# Tuning an antibody Fv against a heavy-metal-associated domain

The target is a heavy-metal-associated domain-containing protein from Verticiella.

Target sequence: MTTQSITLPVQGVTCGGCVATLQRVLGGLPGVASVAVEPASGRTEVRYDPARTDRSAMVQAVQDAGYDVA

Starting Fv, numbered sequentially along each chain: VH: QVQLVQSGAEVKKPGSSVKVSCKASGGTFSNNPISWVRQAPGQGLEWMGGIIAKFGLVNYAQKFQGRVTITADESTSTAYMELSSLRSEDTAVYYCARPQDDTEFVVNFGAIPLGIWGQGTTVTVSS VL: QSALTQPASVSASPGQSITISCTGTSSDVVFWDLVSWYQQHPGKAPKLLIFDVSKRPSGVSHRFSGSKSGNTASLTISGLQAEDEADYYCASPENANRKVFGTGTKVTVL

Here is the predicted structure of the unmutated complex.
């Protein structure tokens, strides 16, 4: 598999529990290889297999957890 | 520079628990993942789980789910791994490990390379 | 059983080159762009040799190189030296939350 990177500007990620939730939700998606969250901004970098997942699935997972993506 | 120093060797009986400590120095502790990896005699490395202390983020390998508990104390920069219901197969060297460089990003356990390792803690389980 | 299989042992004479394979049981389980390699001398903790398939951390000899093809990652040791006698492990994300190590390869320098 060859991974790609995407940046998701997730809103409202300013607490420890928020970061942990994002990591679990995105990291649990099929085809996601890494999740890197910058706590100060909510900037979330995801490395993933585009054959198994896409931006739409990632945004849905984040929104289902209660956060908006800009 | 960054060092991980582990607690000393332990001899345990079957059915008991062991708690191994891993103290970090020389870098930031709270934001960086600490992984636990074990190695039974003559066997390979097994990733057991890890913690990112500041965020209470803990993940376990499926094999150890239900028997392993990984915790941390930010005030002492120490991570802990506790393995319960010990069996003879749990005889192994237990290592803690973390990434080489400190990071401003919170990065999960799967992809991060393990550049810094503790010296290992031998746990022997025998009757 | 491990998701990453390596040969149990490899041996060669000083100066020769060897290649250690790391093969997945399913390509959907392994992220081959993110394979790392570790060296472990007897009685010592592992040491990171290679990350992201082919990148070397500072201080690691250029004699160590990594590659991937299909469902296999490879570590190559050129100009084999006595100090290279050790165990070698590949590792990959199982997913973002979990890491898996290969079965390990013992390298013997004849």
């Amino acid at each position: 598999m060859t991974t790609q990177s995407i940046t998701l500007p997730v809103q409202g990620v300013t607490c420890g529990g928020c970061v942990a939730t994002l990591q679990r939700v995105l990291g649990g998606l099929p085809g996601v290889a890494s999740v890197a969250v910058e706590p100060a901004s909510g900037r979330t970098e995801v490395r993933y297999d585009p054959a198994r997942t896409d931006r739409s699935a990632m945004v849905q997972a984040v929104q289902d957890a209660g956060y908006d993506v800009a | 520079q960054v060092q991980l120093v582990q607690s000393g060797a332990e001899v345990k009986k079957p059915g008991s628990s062991v708690k191994v400590s891993c103290k970090a120095s020389g870098g930031t502790f709270s934001n960086n993942p600490i992984s636990w990896v074990r190695q039974a005699p003559g066997q390979g490395l097994e990733w057991m789980g890890g913690i990112i202390a500041k965020f209470g983020l803990v993940n376990y390998a499926q094999k150890f789910q239900g028997r392993v508990t990984i915790t941390a104390d930010e005030s002492t920069s120490t991570a802990y791994m506790e393995l319960s219901s010990l069996r003879s197969e749990d005889t192994a060297v237990y290592y803690c490990a973390r990434p080489q460089d400190d990071t401003e990003f919170v990065v999960n356990f799967g992809a991060i390379p393990l550049g810094i390792w503790g010296q290992g803690t031998t746990v022997t389980v025998s009757s | 059983q491990s998701a990453l299989t390596q040969p149990a042992s490899v041996s060669a004479s000083p100066g020769q080159s060897i290649t250690i394979s790391c093969t997945g049981t399913s390509s959907d389980v392994v992220f081959w762009d993110l394979v790392s390699w570790y060296q472990q001398h007897p009685g010592k903790a592992p040491k990171l040799l290679i990350f992201d398939v082919s990148k070397r951390p500072s201080g690691v000899s250029h004699r160590f190189s990594g590659s991937k093809s299909g469902n296999t990652a490879s570590l190559t040791i050129s100009g084999l030296q006595a100090e290279d006698e050790a165990d070698y492990y590949c590792a990959s994300p199982e997913n973002a939350n979990r890491k898996v190590f290969g079965t390990g390869t013992k390298v013997t320098v004849l």

Plausible as they may look, all structures and binding effects here are computed, not measured.

## Candidate 1

What heavy-chain L57F and N108S with light-chain R98I do, basically, is boost predicted binding. In CDR-H2, the old leucine reaches only target Q23, while the broader phenylalanine also covers A20 and R24. In CDR-H3, S108 gives up asparagine's contacts with Q23 but keeps the main-chain pairing with target V35 and adds a hydrogen bond to that backbone. Light-chain position 98 makes no lasting contact either way. The credit cannot be divided, and all three mutations pass into the new parent.

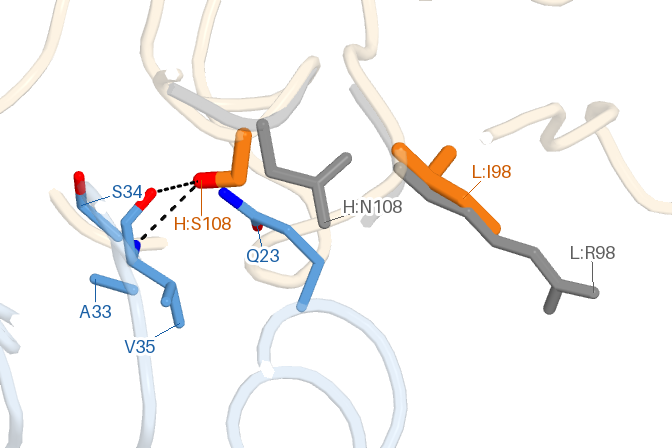
Heavy-chain N108S and light-chain R98I with target Q23, A33, S34 and V35; old side chains are gray, new ones orange and target residues blue. Throughout, dashed lines are the polar contacts of just the one model drawn; the text goes by what most predictions agree on, which may be fewer bonds.

## Candidate 2

If we introduce heavy-chain F55P and F105L, what we see is tighter predicted binding. P55 stays against target G16 and V19, trading P39 for A20; its compact ring may suit this helix of small residues. L105 holds the target strand at A36, V37 and E38 but falls short of R43 and E45. Neighboring heavy-chain V106 and V107 pick up target Q23 and A36, respectively, which may compensate. Both mutations are kept.

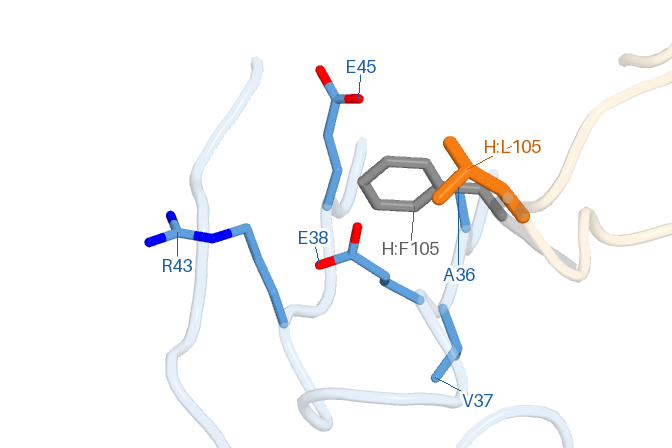
Heavy-chain F105L with target A36, V37, E38, R43 and E45.

## Candidate 3

Taken together, heavy-chain S108I and light-chain D28L and D33F appear to disfavor predicted binding strongly. The complex cannot be modelled reliably, so we can only read what is removed. Heavy-chain S108 hydrogen-bonds to target V35, the light-chain D28 backbone to R52, and light-chain D33 to T3, with a salt bridge to R47 besides. Hydrophobic side chains supply neither hydroxyl nor carboxylate, a plausible cost at 108 and 33. The parent stays.

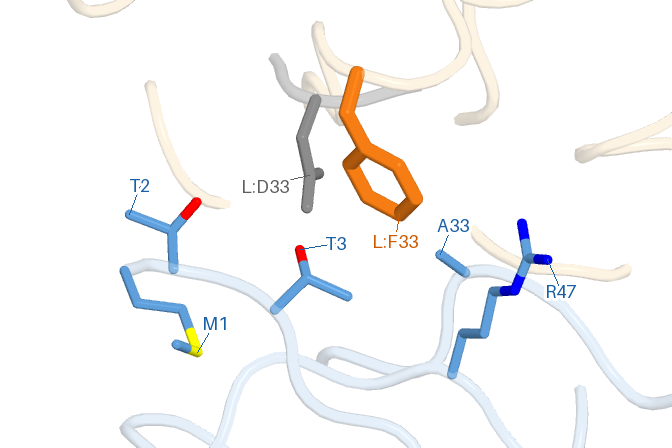
Light-chain D33F with target M1, T2, T3, A33 and R47.

## Candidate 4

Heavy-chain V106F with light-chain F31S: probably a much worse binder, by prediction. F106 keeps valine's backbone hydrogen bonds to target Q23 and V37, shifting its packing from V19 and Q23 to V19 and P39. The clearer loss is in CDR-L1, where F31 covers target M1, T3 and G31 through A33, and serine merely grazes T3 and A33. Light-chain D33 also loses its salt bridge to target R47, so that whole patch may loosen. Neither mutation is kept.

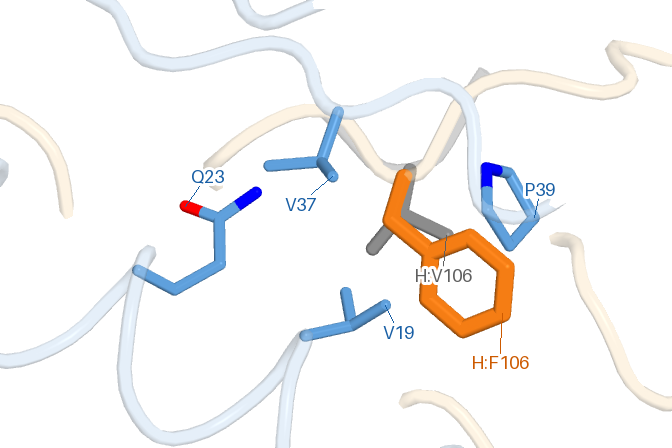
Heavy-chain V106F with target V19, Q23, V37 and P39.

## Candidate 5

The heavy-chain V106M, V107L and S108Q variant is predicted to bind the target worse. L107 touches target A36 just as valine does. But M106 leaves V19 for P39 and loses the main-chain pairing with V37. Q108 reaches the Q23 and V35 backbones, yet no longer pairs main chain to main chain with V35. My inference is that these longer side chains pull CDR-H3 out of register with the target strand. We keep the parent.

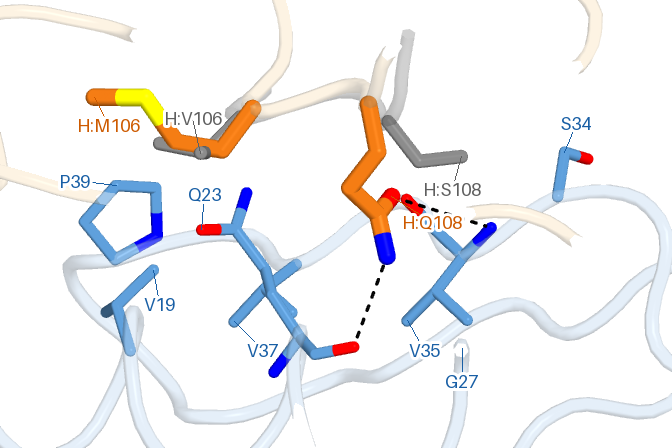
Heavy-chain V106M and S108Q with target V19, Q23, V35, V37 and P39.

## Candidate 6

Judged against the parent, heavy-chain F57L with light-chain D28Y and N97R confers essentially no change in predicted binding. L57 retreats from target A20 and R24 to Q23 alone, and Y28 loses the backbone hydrogen bond to R52. R97 stays against target G27 without asparagine's bond to the Q23 backbone. These contacts seem dispensable here, unless opposing effects cancel. The parent is unchanged.

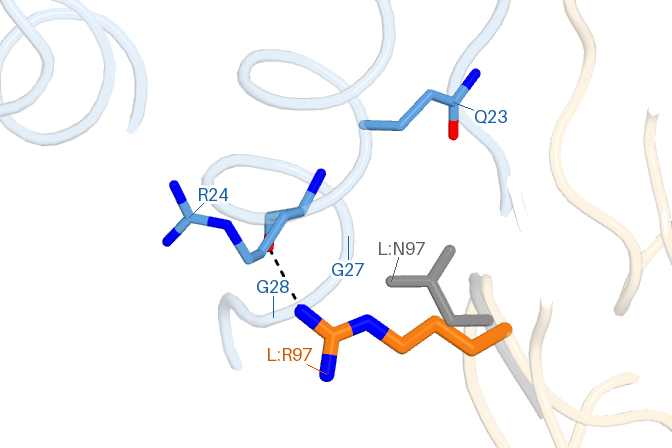
Light-chain N97R with target Q23, R24, G27 and G28.

## Candidate 7

What heavy-chain L105N with light-chain F31Y and A96L does is reduce predicted binding. The Fv shifts on the target. Small, polar N105 abandons target A36 through E38 and only brushes V19 and Q23. Light-chain Y31 hydrogen-bonds to the target G31 backbone but packs only against A33, while L96 swaps its backbone partner from V32 to G27. Heavy-chain P55 also leaves target G16 and V19. Losing the hydrophobic anchor at 105 could explain the slide, and the set is dropped.

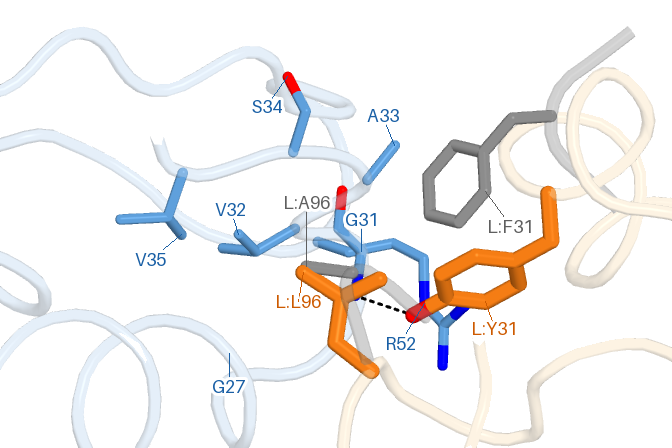
Light-chain F31Y and A96L with target G27, G31, V32, A33 and S34.

## Candidate 8

If we introduce heavy-chain E104N and L105F with light-chain A96I, we can expect tighter binding. E104 only skims target P39, whereas N104 settles against E38, perhaps because like charges no longer repel. The restored F105 extends beyond A36 through E38 to R43 and E45, whose long aliphatic stems can support a ring. In CDR-L3, I96 exchanges alanine's contacts with target G27 and V32 through S34, backbone bond included, for V35. Light-chain D28 gains a salt bridge to target R52, and V30 gains T3 and G31. This becomes the parent.

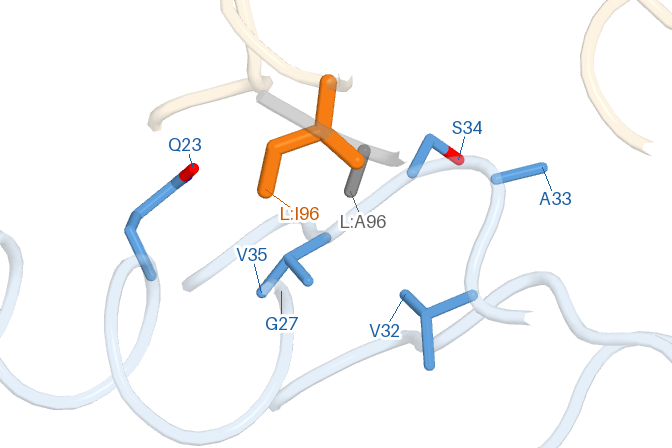
Light-chain A96I with target Q23, G27, V32, A33, S34 and V35.

## Candidate 9

As a set, heavy-chain P55F and F105T with light-chain V29D appear to disfavor binding in the prediction. F55 adds target P39 to proline's G16 contact, but T105 holds only V37 and E38, losing A36, R43 and E45. D29 all but leaves target M1, a hydrophobic side chain poorly suited to a carboxylate. As in candidate 7, a small polar residue at 105 seems to cover too little of the strand. None is carried forward.

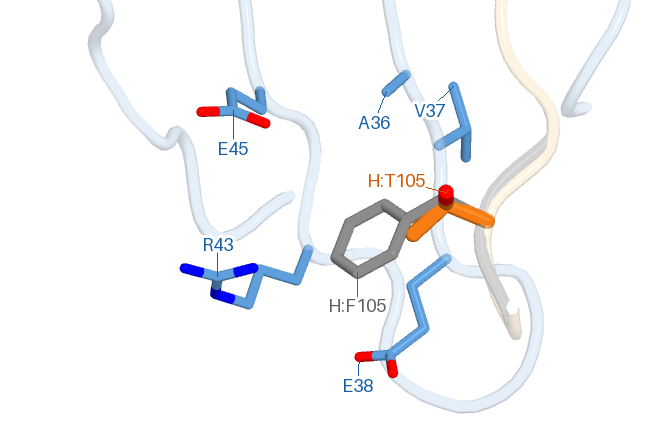
Heavy-chain F105T with target A36, V37, E38, R43 and E45.

## Candidate 10

For heavy-chain V106F with light-chain V30L and D52E, the prediction is a much worse binder. F106 reproduces valine's contacts, and E52 retains the salt bridge to target R47. L30 keeps target G31 and A33 but loses T3. That hardly explains so large a drop, though V106F also features in candidate 4, so its bulk may be a strain. The parent stands.

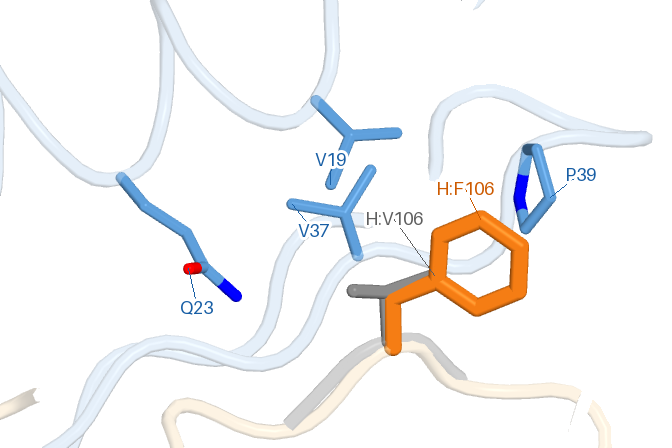
Heavy-chain V106F with target V19, Q23, V37 and P39.

## Candidate 11

The variant carrying heavy-chain V106I and light-chain V30G and N97K is predicted to bind far worse. No trustworthy docking emerges. Isoleucine adds a carbon where valine sits against target V19 and P39, glycine removes the side chain touching T3, G31 and A33, and lysine replaces an asparagine that scarcely reaches Q23. Crowding at 106 or a slacker CDR-L1 could be responsible. All three are discarded.

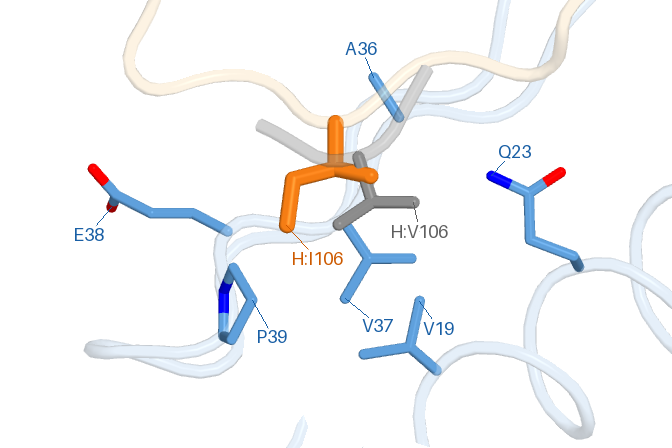
Heavy-chain V106I, laid onto the parent's pose, with target V19, Q23, V37 and P39.

## Candidate 12

Relative to the parent, heavy-chain N104E with light-chain V30L and N97Y confers greatly diminished predicted binding. E104 stays against target E38, putting acid beside acid. L30 again loses T3, and Y97 makes only glancing contact with Q23 and R24. Repulsion may contribute, but earlier parents carry E104 too, and V30L, shared with candidate 10, is equally suspect. We keep the parent.

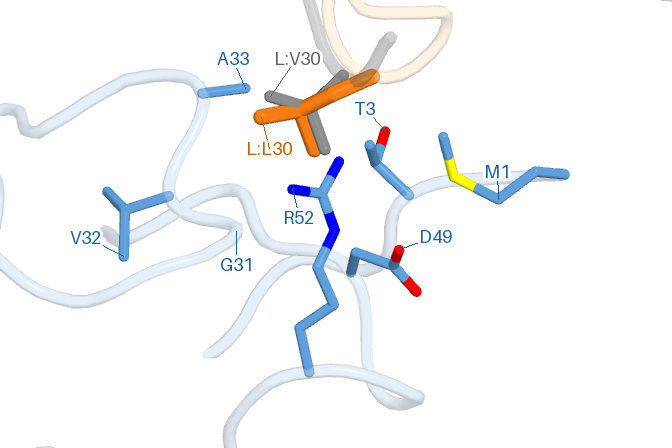
Light-chain V30L with target T3, G31, V32 and A33.

## Candidate 13

What heavy-chain F105Y with light-chain D33L and L34G does is cut predicted binding sharply. Y105 gains a hydrogen bond to target R43 but loses E45. L33 lies against target M1, T3 and A33, without aspartate's hydrogen bonds to T3, and G34 gives up leucine's hold on A33 and R47. Light-chain V30 loses T3 as well, so CDR-L1 probably sits less securely on the target's N-terminal end. Nothing is retained.

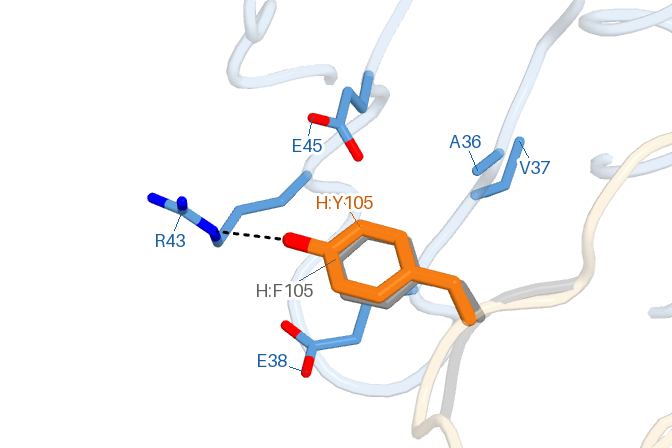
Heavy-chain F105Y with target A36, V37, E38, R43 and E45.

## Candidate 14

If we introduce heavy-chain P55S and F105Y, what we see is much looser predicted binding. S55 touches target G16 as proline does, while Y105 keeps A36 through E38 and loses R43 and E45. Leucine manages without those residues in candidate 2, so contacts alone do not explain this. The tyrosine hydroxyl may be awkward to accommodate, or CDR-H2 may miss proline's rigidity. The parent remains.

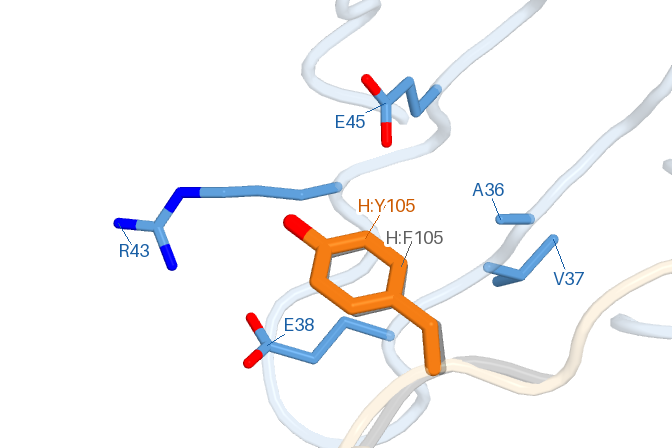
Heavy-chain F105Y with target A36, V37, E38, R43 and E45.

## Candidate 15

Taken together, heavy-chain F105H and V106Y with light-chain F31L appear to disfavor predicted binding heavily. H105 keeps target A36 through E38 but loses R43 and E45. Y106 preserves valine's contacts, and L31 still touches A33. New contacts, including a hydrogen bond from heavy-chain N104 to target E38, do not rescue it. Polarity at 105 and bulk at 106 are plausible causes, and the set is dropped.

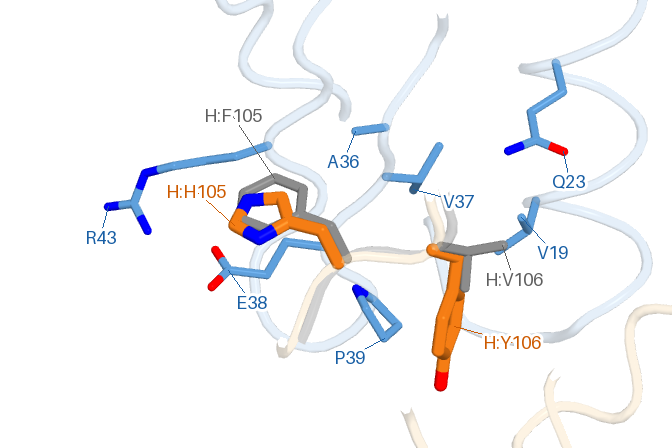
Heavy-chain V106Y and F105H with target V19, Q23, A36, V37, E38 and P39.

## What the target wants

The best design is candidate 8, predicted to bind far better than the start, with a confidently modelled interface. It carries heavy-chain F55P, L57F, E104N and N108S and light-chain A96I and R98I.

Final sequence: VH: QVQLVQSGAEVKKPGSSVKVSCKASGGTFSNNPISWVRQAPGQGLEWMGGIIAKPGFVNYAQKFQGRVTITADESTSTAYMELSSLRSEDTAVYYCARPQDDTNFVVSFGAIPLGIWGQGTTVTVSS VL: QSALTQPASVSASPGQSITISCTGTSSDVVFWDLVSWYQQHPGKAPKLLIFDVSKRPSGVSHRFSGSKSGNTASLTISGLQAEDEADYYCASPENINIKVFGTGTKVTVL

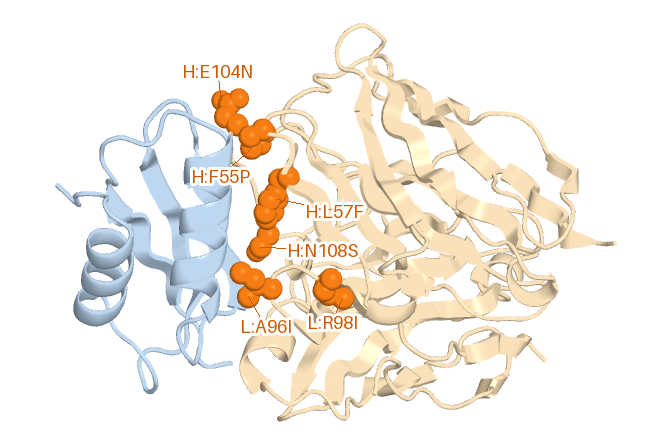
The final complex, with the target pale blue, the binder pale orange and side chains that differ from the start as orange spheres.

The predictions favor a CDR-H3 whose backbone pairs with the target strand at V35 and V37. In the heavy chain, that goes with valine at 106 against target V19 and P39, a small hydrogen-bonding serine at 108, and a neutral asparagine at 104 beside target E38. Position 105 does best with a large nonpolar side chain, phenylalanine or leucine, across target A36 through E38. P55 and F57 cover the target helix, though leucine seems tolerable at 57.

In the light chain, they favor hydrophobic V30, F31 and L34 around target A33, D33 hydrogen-bonded to T3, and I96 against V35. Light-chain D28 and D52 meet target R52 and R47 with complementary charge.

Since no mutation is tested alone, the warnings are inferences: avoid enlarging heavy-chain 106 or 108, adding polarity at heavy-chain 105, resizing light-chain V30 or removing the light-chain D33 carboxylate.